Designing a nanobody against a Sel1 repeat protein

This site on a Sel1 repeat protein poses a problem of mixed chemistry. Its mostly helical surface sets tyrosine rings and aliphatic side chains among asparagines, lysines and glutamates, so a binder has to cover nonpolar patches while accommodating polar groups and charges of both signs.

The target sequence, which may be one domain of the protein, is: MYLKASQKGSVFAIYNLGNLYYYQKKFDKAEQMFLEASQKGEIEAMYNLGTLYYEQNKFGKAKEMFLKAIQKGHVKAMYNLGILYYNQNDRINAKKYVKQASDLGYEEAQEVYKKMLQAGY

The starting nanobody is: QVQLQESGGGLVQAGGSLRLSCAASAATFNFLVMGWYRQAPGKERAAAAAAFSDGSTDAADSVKGRFTISRDNAKNTVYLQMNSLKPEDTAVYYCAASFNRDFSLPYWGQGTQVTVSS

The predicted pose of the binder on its target:
């Protein structure tokens, strides 16, 4: 079903095919589908592509994709971009993006932001 | 920034017990969701137990009542107490950590082998 929708150009179907390939551990194919869906404006594909790049240690590409998702209001991407900066010892940006996700009501970010303040970030 | 080191694996007879430890090298240990995953020969890595930052825990149905996860925030350590071990519990056990409750973007330890002989 999703394969036929991909042939018809449906963004949602392309995105779901990416998820299927990701589940099957066919990461090159998953990347290809997420990139296509992302280029067609699918916000969740931008986020998933960011996480895929992060898992591959392609942190520059991960940041780029998270930023694209953030521009479209993706709150979990804000949080995970903050975590990526934390991993790079960039406290200023880590706090900034975790705070932004917290201010938008992302519960995990609210908890982490509180703990960041207690730890002196 | 998060490094995990497991210990406590080994060979044990069926019905026996083992306690796994995972030391985390992280100033922000109390931010993390901690867990244990296992990978049996020829199988995919699967969740065994989780200890969330709010103090709650969870365990896979296959180990419920036999495995207990706990954490010591003062020592930056998570434990897996494994009781009533069965041969099917034979696996490499991996400590995992994440800032995400669903374990997305995880950190992994190197793994410790647990072998349960019949």
């Amino acid at each position: 079903m999703y394969l036929k929708a991909s042939q018809k150009g449906s963004v949602f179907a392309i995105y779901n095919l990416g998820n299927l390939y990701y589940y099957q551990k066919k990461f090159d194919k998953a990347e290809q589908m997420f990139l296509e869906a992302s280029q067609k404006g699918e916000i969740e594909a931008m986020y998933n592509l960011g996480t895929l790049y992060y898992e591959q240690n392609k942190f520059g590409k991960a940041k780029e994709m998270f930023l694209k998702a953030i521009q479209k209001g993706h709150v979990k991407a804000m949080y995970n971009l903050g975590i990526l900066y934390y991993n790079q010892n960039d406290r200023i940006n880590a706090k900034k993006y975790v705070k932004q996700a917290s201010d938008l009501g992302y519960e995990e970010a609210q908890e982490v932001y509180k703990k960041m303040l207690q730890a002196g970030y | 920034q998060v490094q995990l080191q497991e210990s406590g694996g080994g060979l044990v007879q069926a019905g026996g017990s083992l306690r796994l430890s995972c030391a985390a090298s992280a100033a922000t240990f109390n931010f993390l969701v901690m867990g244990w995953y296992r990978q049996a020969p020829g199988k995919e890595r699967a969740a065994a137990a989780a200890a969330f930052s709010d103090g709650s825990t969870d365990a896979a149905d296959s180990v419920k009542g036999r495995f207990t996860i706990s954490r010591d925030n003062a020592k930056n350590t998570v434990y897996l107490q494994m009781n009533s071990l069965k041969p099917e519990d034979t696996a490499v056990y991996y400590c995992a950590a994440s800032f995400n409750r669903d374990f997305s973007l995880p950190y992994w330890g190197q793994g410790t082998q647990v072998t349960v002989s019949s």

All structures and binding outcomes here come from computation, and none from measurement. Residues are numbered sequentially along each chain, without an antibody numbering scheme. Each candidate makes changes to the running best, initially the starting nanobody, and is compared with it.

1. What happens when the binder takes F31R in CDR1 and S104T in CDR3? The pair is predicted to be strongly deleterious. Binder Phe31 rests against target Val112, Lys115 and Met116, while Ser104 only grazes the target. Arginine may be unwelcome on a largely nonpolar patch beside a lysine, but the candidate has no reliable pose, and the changes cannot be judged separately.

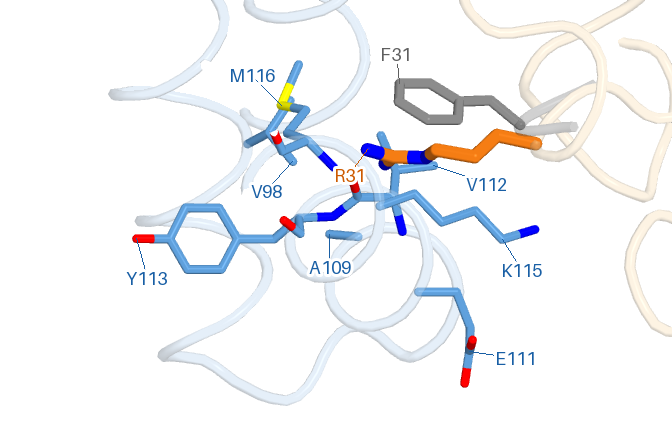
F31R is laid onto the earlier pose near target Val112, Lys115 and Met116, with the old side chain gray, the new one orange and target residues blue. Each close-up shows one of several predicted models, with close polar atoms joined by dashes; only those that persist from model to model count as bonds in the text.

2. How does T28E in CDR1 fare with L105F in CDR3? The result is a predicted loss. Binder Thr28 hydrogen-bonds to target Tyr86, and binder Leu105 fits against target Thr51, Tyr54 and Asn80. Glutamate may not reproduce that bond, and a rigid ring may fit poorly in leucine's place, although the candidate's placement is too uncertain to tell.

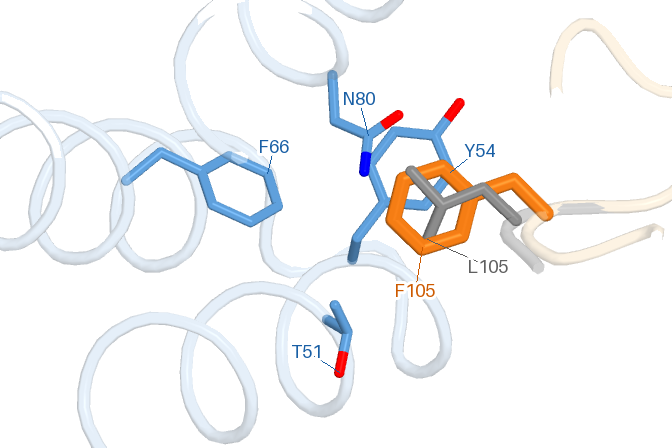
L105F is shown with target Thr51, Tyr54, Phe66 and Asn80.

3. What comes of S53T in CDR2 with R101K in CDR3? These changes are predicted to be beneficial, and both enter the running best. Binder residue 53 still only brushes target Lys115. Lys101, like the arginine before it, lies against target Glu108 and makes a backbone hydrogen bond with it. The contacts do not explain the gain.

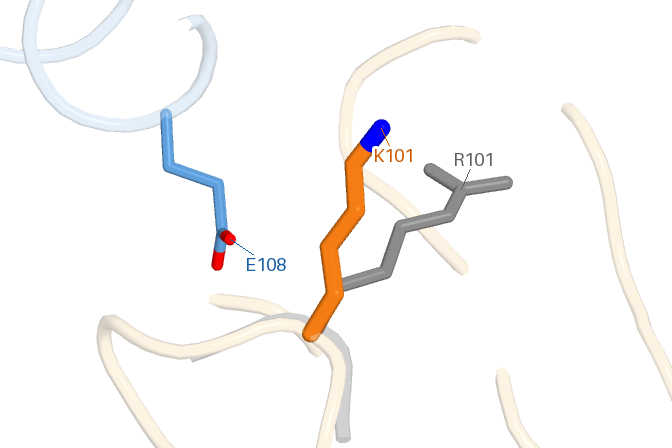
R101K is shown beside target Glu108.

4. How does CDR3 respond to S104A and L105Y? A large loss is predicted. Binder Ser104 is marginal to the interface, whereas Leu105 nestles against target Thr51, Tyr54 and Asn80. Tyrosine's larger ring could crowd that spot, but no dependable pose emerges to support this, and the alanine may also matter.

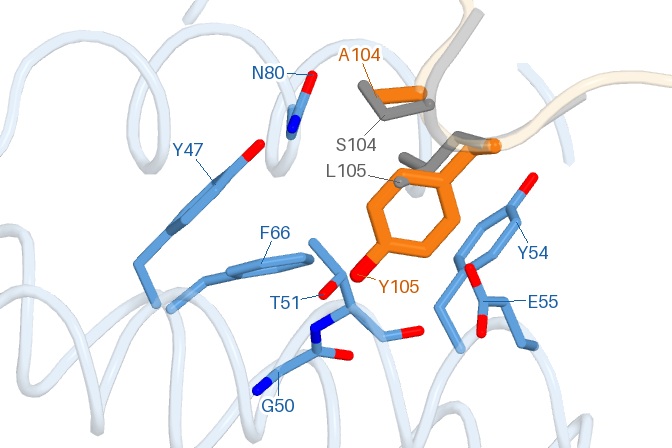
L105Y and S104A are laid onto the earlier pose near target Tyr47, Thr51, Tyr54 and Asn80.

5. What is the effect of F31Y in CDR1 with F99M in CDR3? Together they are predicted to be strongly deleterious. Binder Phe99 lies against target Tyr79, Ile83 and Tyr86, with a backbone hydrogen bond to Tyr79. Flexible methionine may replace that flat ring poorly, while Tyr31 adds a hydroxyl to a ring that meets target Val112 and Met116. The new contacts cannot be assigned with confidence.

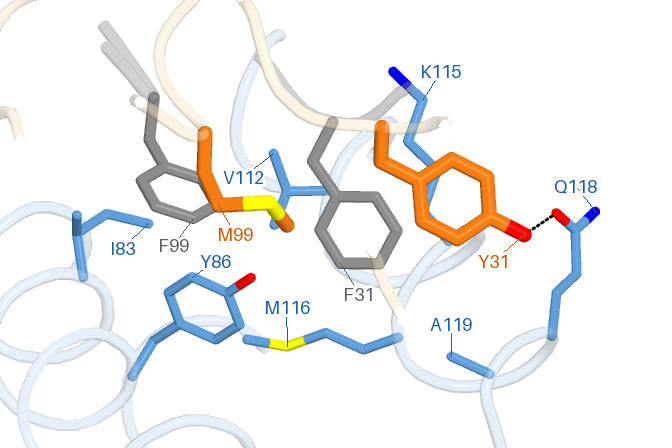
F99M and F31Y are shown with target Ile83, Tyr86, Val112, Lys115 and Met116.

6. Where do F31E in CDR1 and Y107L in CDR3 lead? They lead to a predicted loss. Binder Glu31 has no stable hold on the target, and Leu107, lacking tyrosine's hydroxyl, trades a hydrogen bond and packing with target Asn87 for packing against Tyr86. The nanobody shifts, bringing its Val2 against target Tyr86, Lys115 and Tyr121. That apparently fails to compensate, as binder Thr28 leaves Tyr86 and Phe99 loses its backbone bond to target Tyr79.

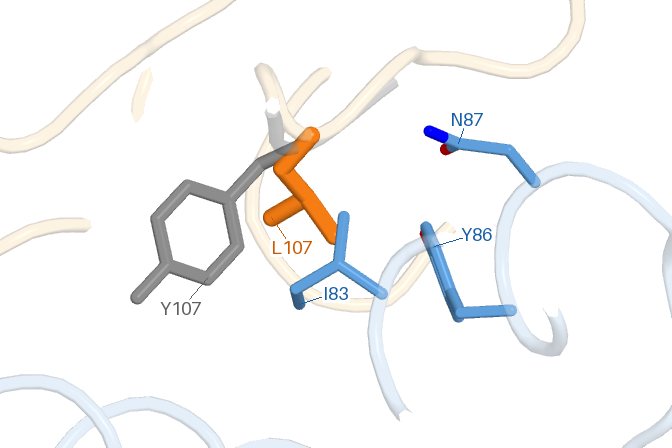
Y107L is shown near target Ile83, Tyr86 and Asn87, with the old binder laid onto the new pose.

7. What do F31I in CDR1 and D102A in CDR3 do? They bring a large predicted loss, with no trustworthy pose. Isoleucine keeps binder position 31 nonpolar, though differently shaped, but alanine cannot form the salt bridge that Asp102 makes with target Lys76. Losing that charge pair is a plausible cause, though it is not isolated here.

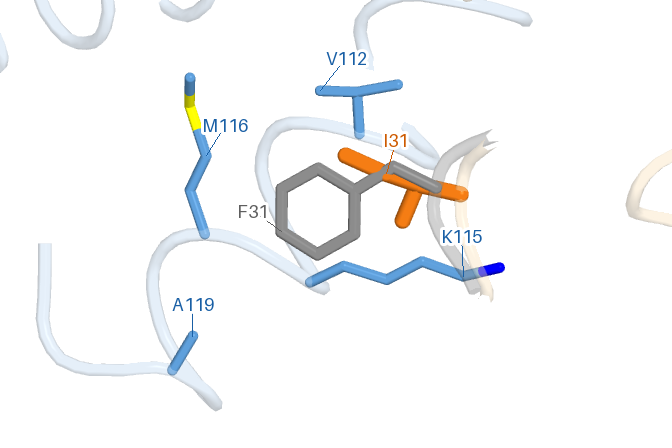
F31I is laid onto the earlier pose near target Val112, Lys115 and Met116.

8. How does a candidate with N30G in CDR1 and L105I in CDR3 compare? It is predicted to be strongly deleterious. Binder Ile105 keeps leucine's packing partners and adds a backbone hydrogen bond with target Glu55. Gly30 makes one with target Lys115, which Asn30 only skims, and binder Thr53 bonds to target Glu111. However, packing is lost between binder Asn100 and target Tyr79, and between binder Tyr107 and target Asn87. This mixed exchange does not readily explain so large a loss.

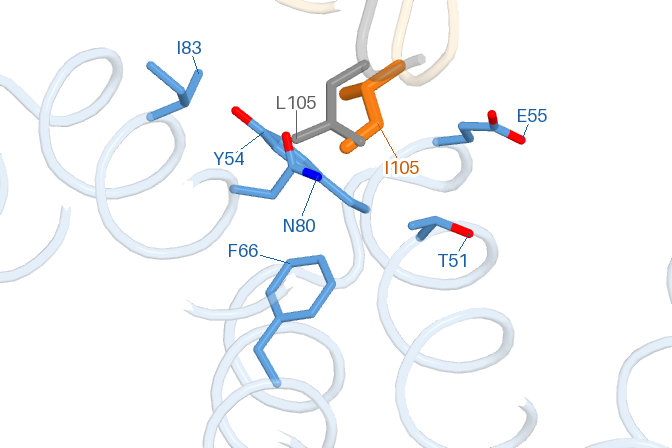
L105I is shown with target Thr51, Tyr54, Glu55 and Asn80.

9. What follows from T28I in CDR1 and K101L in CDR3? The prediction is a large loss. Binder Ile28 touches target Tyr86 and Tyr121 but lacks the hydroxyl for threonine's hydrogen bond. Leu101 retains the contacts with target Glu108, yet removes a positive charge that may suit this acidic neighbor. Binder Phe31 also loses its packing against target Met116, as does Phe99 against target Tyr79.

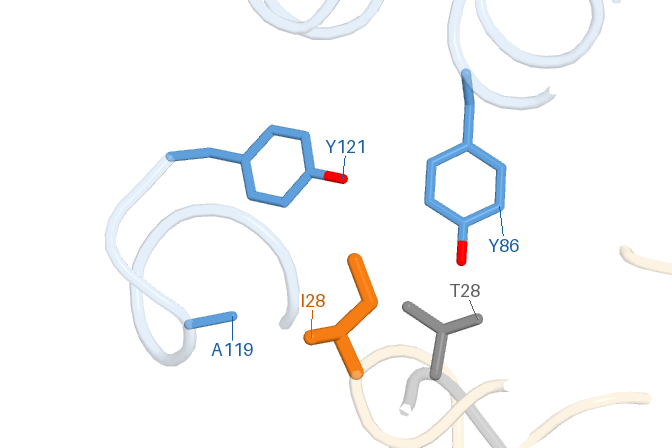
T28I is shown with target Tyr86, Ala119 and Tyr121.

10. What if CDR3 carries F99Y and S104D? This combination is predicted to be strongly deleterious, and its binding geometry is uncertain. A hydroxyl on binder Phe99 may fit poorly among target Tyr79, Ile83 and Tyr86. Binder Ser104 lightly touches target Tyr47, Lys76 and Asn80, and aspartate there could be costly to strip of water despite the nearby lysine.

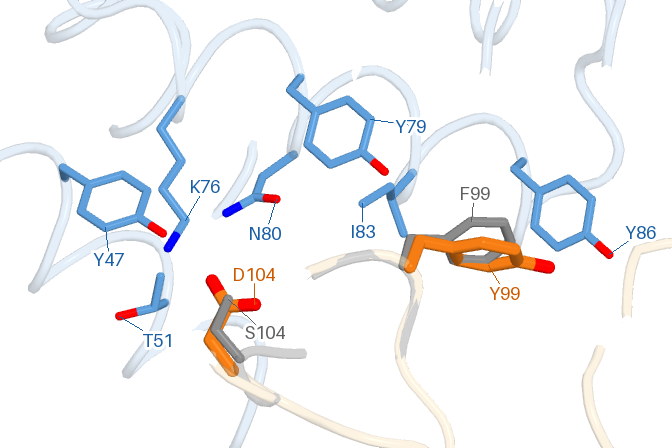
F99Y and S104D are laid onto the earlier pose near target Lys76, Tyr79, Ile83 and Tyr86.

11. How do F31P in CDR1 and K101R in CDR3 fare? They give a predicted gain, and both join the running best. Binder Arg101 keeps the contacts with target Glu108 and adds a salt bridge to Glu111. Pro31 gives up phenylalanine's packing, and Thr28 loses its grip on target Tyr86, but binder Asn30 now rests against target Lys115 and binder Leu32 against Glu108 and Glu111. Proline may reshape CDR1 to allow this, though neither change can take the credit alone.

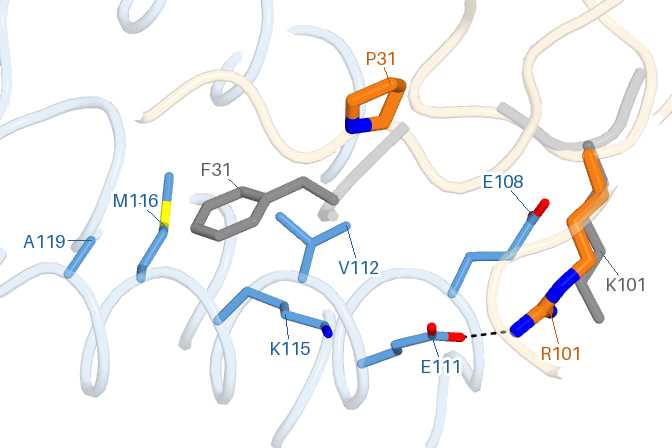
K101R and F31P are shown with target Glu108, Glu111, Val112 and Lys115.

12. What results from L32N in CDR1 with L105H in CDR3? A large predicted loss follows. Binder Leu32 now covers target Glu108, Glu111 and Val112, while Leu105 still meets target Thr51, Tyr54 and Asn80. Even polar residues offer carbon surfaces, which leucine probably covers better than these more polar replacements. No reliable pose is available to check this.

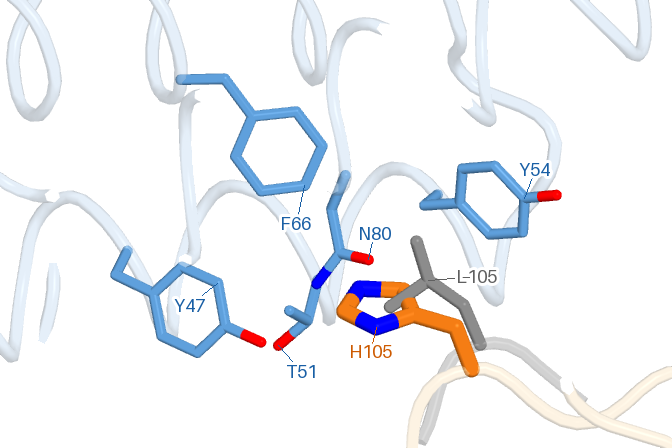
L105H is laid onto the earlier pose near target Thr51, Tyr54 and Asn80.

13. How does the binder respond to F29I in CDR1 and R101L in CDR3? The changes are predicted to be strongly deleterious, leaving its placement unresolved. Binder Phe29 hardly reaches target Tyr86, though it might support its own loop. Leucine cannot maintain Arg101's salt bridge to target Glu111, which offers a more direct, but unproven, explanation.

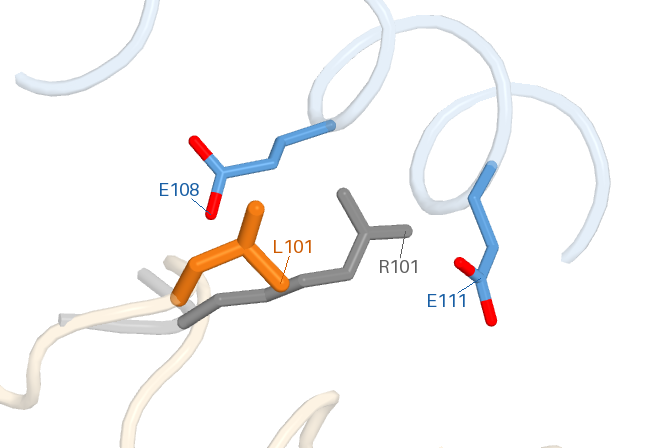
R101L is laid onto the earlier pose beside target Glu108 and Glu111.

14. What happens with T28I in CDR1 and T53H in CDR2? The candidate shows a large predicted loss. Binder residue 28 only grazes target Tyr86 either way, while His53 leans on target Lys115 in place of threonine's hydrogen bond to Glu111. New backbone bonds from binder Ala27 to Tyr86 and Asn30 to Lys115 do not rescue it, suggesting that a small hydroxyl side chain suits position 53.

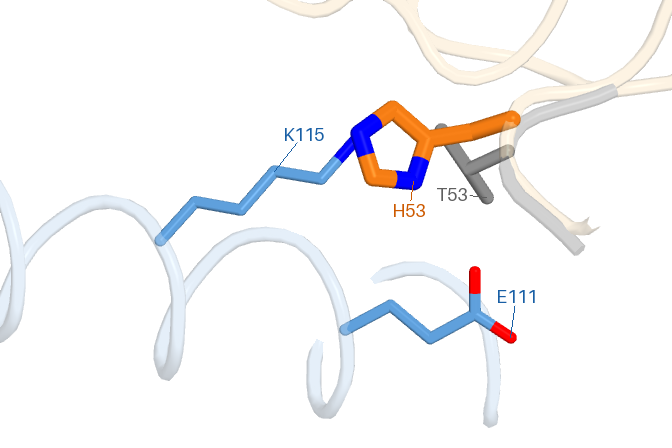
T53H is shown with target Glu111 and Lys115.

15. What do D102N and L105D do in CDR3? They are predicted to be strongly deleterious, and yield no dependable pose. Asparagine keeps roughly the shape of binder Asp102 but lacks the charge that pairs with target Lys76. Aspartate at 105 puts a charge where leucine covers target Thr51, Tyr54 and Asn80. Either could account for the loss.

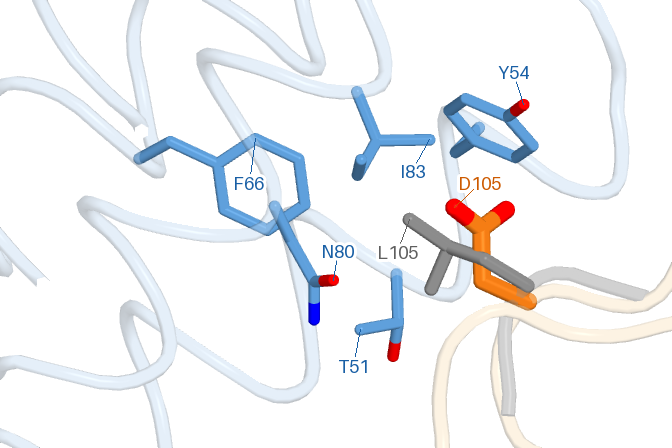
L105D is laid onto the earlier pose near target Thr51, Tyr54 and Asn80.

16. How do R101E and L105P in CDR3 turn out? A large loss is predicted. Glutamate in place of binder Arg101 would probably repel target Glu108 and Glu111, while proline constrains the backbone and lacks leucine's reach toward target Tyr54. Both reasons are inferences, since the candidate cannot be placed with confidence.

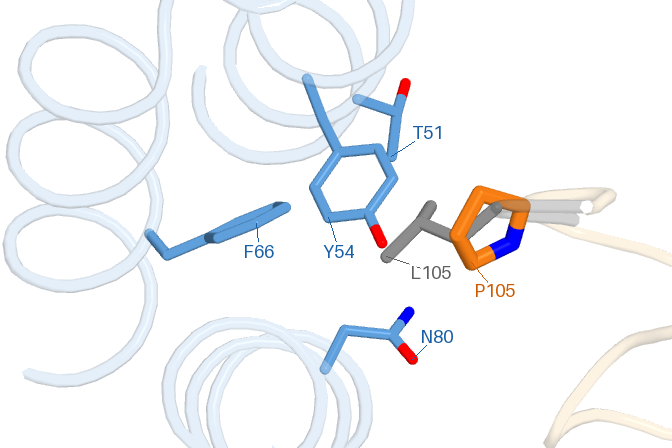
L105P is laid onto the earlier pose near target Thr51, Tyr54 and Asn80.

The best design overall is candidate 11: QVQLQESGGGLVQAGGSLRLSCAASAATFNPLVMGWYRQAPGKERAAAAAAFTDGSTDAADSVKGRFTISRDNAKNTVYLQMNSLKPEDTAVYYCAASFNRDFSLPYWGQGTQVTVSS

It differs from the start by F31P and S53T, position 101 having returned to arginine. It represents a large predicted gain over the starting nanobody, with moderate confidence in the modelled interface.

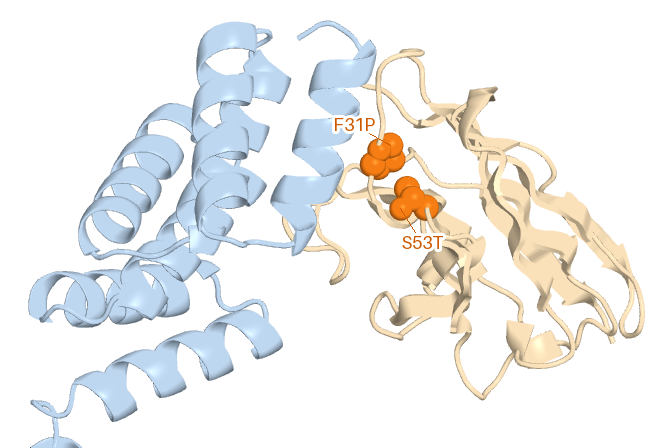
The final complex is shown with the target pale blue, the binder pale orange and the side chains that differ from the start as orange spheres.

The predictions favor an interface carried mainly by CDR3. Binder Phe99 supplies a nonpolar ring against target Ile83, Tyr86 and Val112, plus a backbone bond to Tyr79, and binder Leu105 fits against target Thr51, Tyr54 and Asn80. Complementary charges pair binder Arg101 with target Glu111 and binder Asp102 with target Lys76. Binder Asn100 and Tyr107 provide polar groups that hydrogen-bond to target Asn80 and Asn87, respectively. Outside CDR3, the favored design has a nonpolar Leu32 across target Glu108, Glu111 and Val112, Asn30 against target Lys115, and a small Thr53 bonded to Glu111. Position 31 needs no aromatic ring, at least when proline there accompanies Arg101.

The predictions argue against removing the charges at binder positions 101 and 102, replacing Phe99, or putting histidine at 53. Every candidate that replaces Leu105 also loses, even with isoleucine, which suggests that shape matters there as well as nonpolar character. Because the changes all come in pairs, these preferences are inferences, best supported where several candidates agree.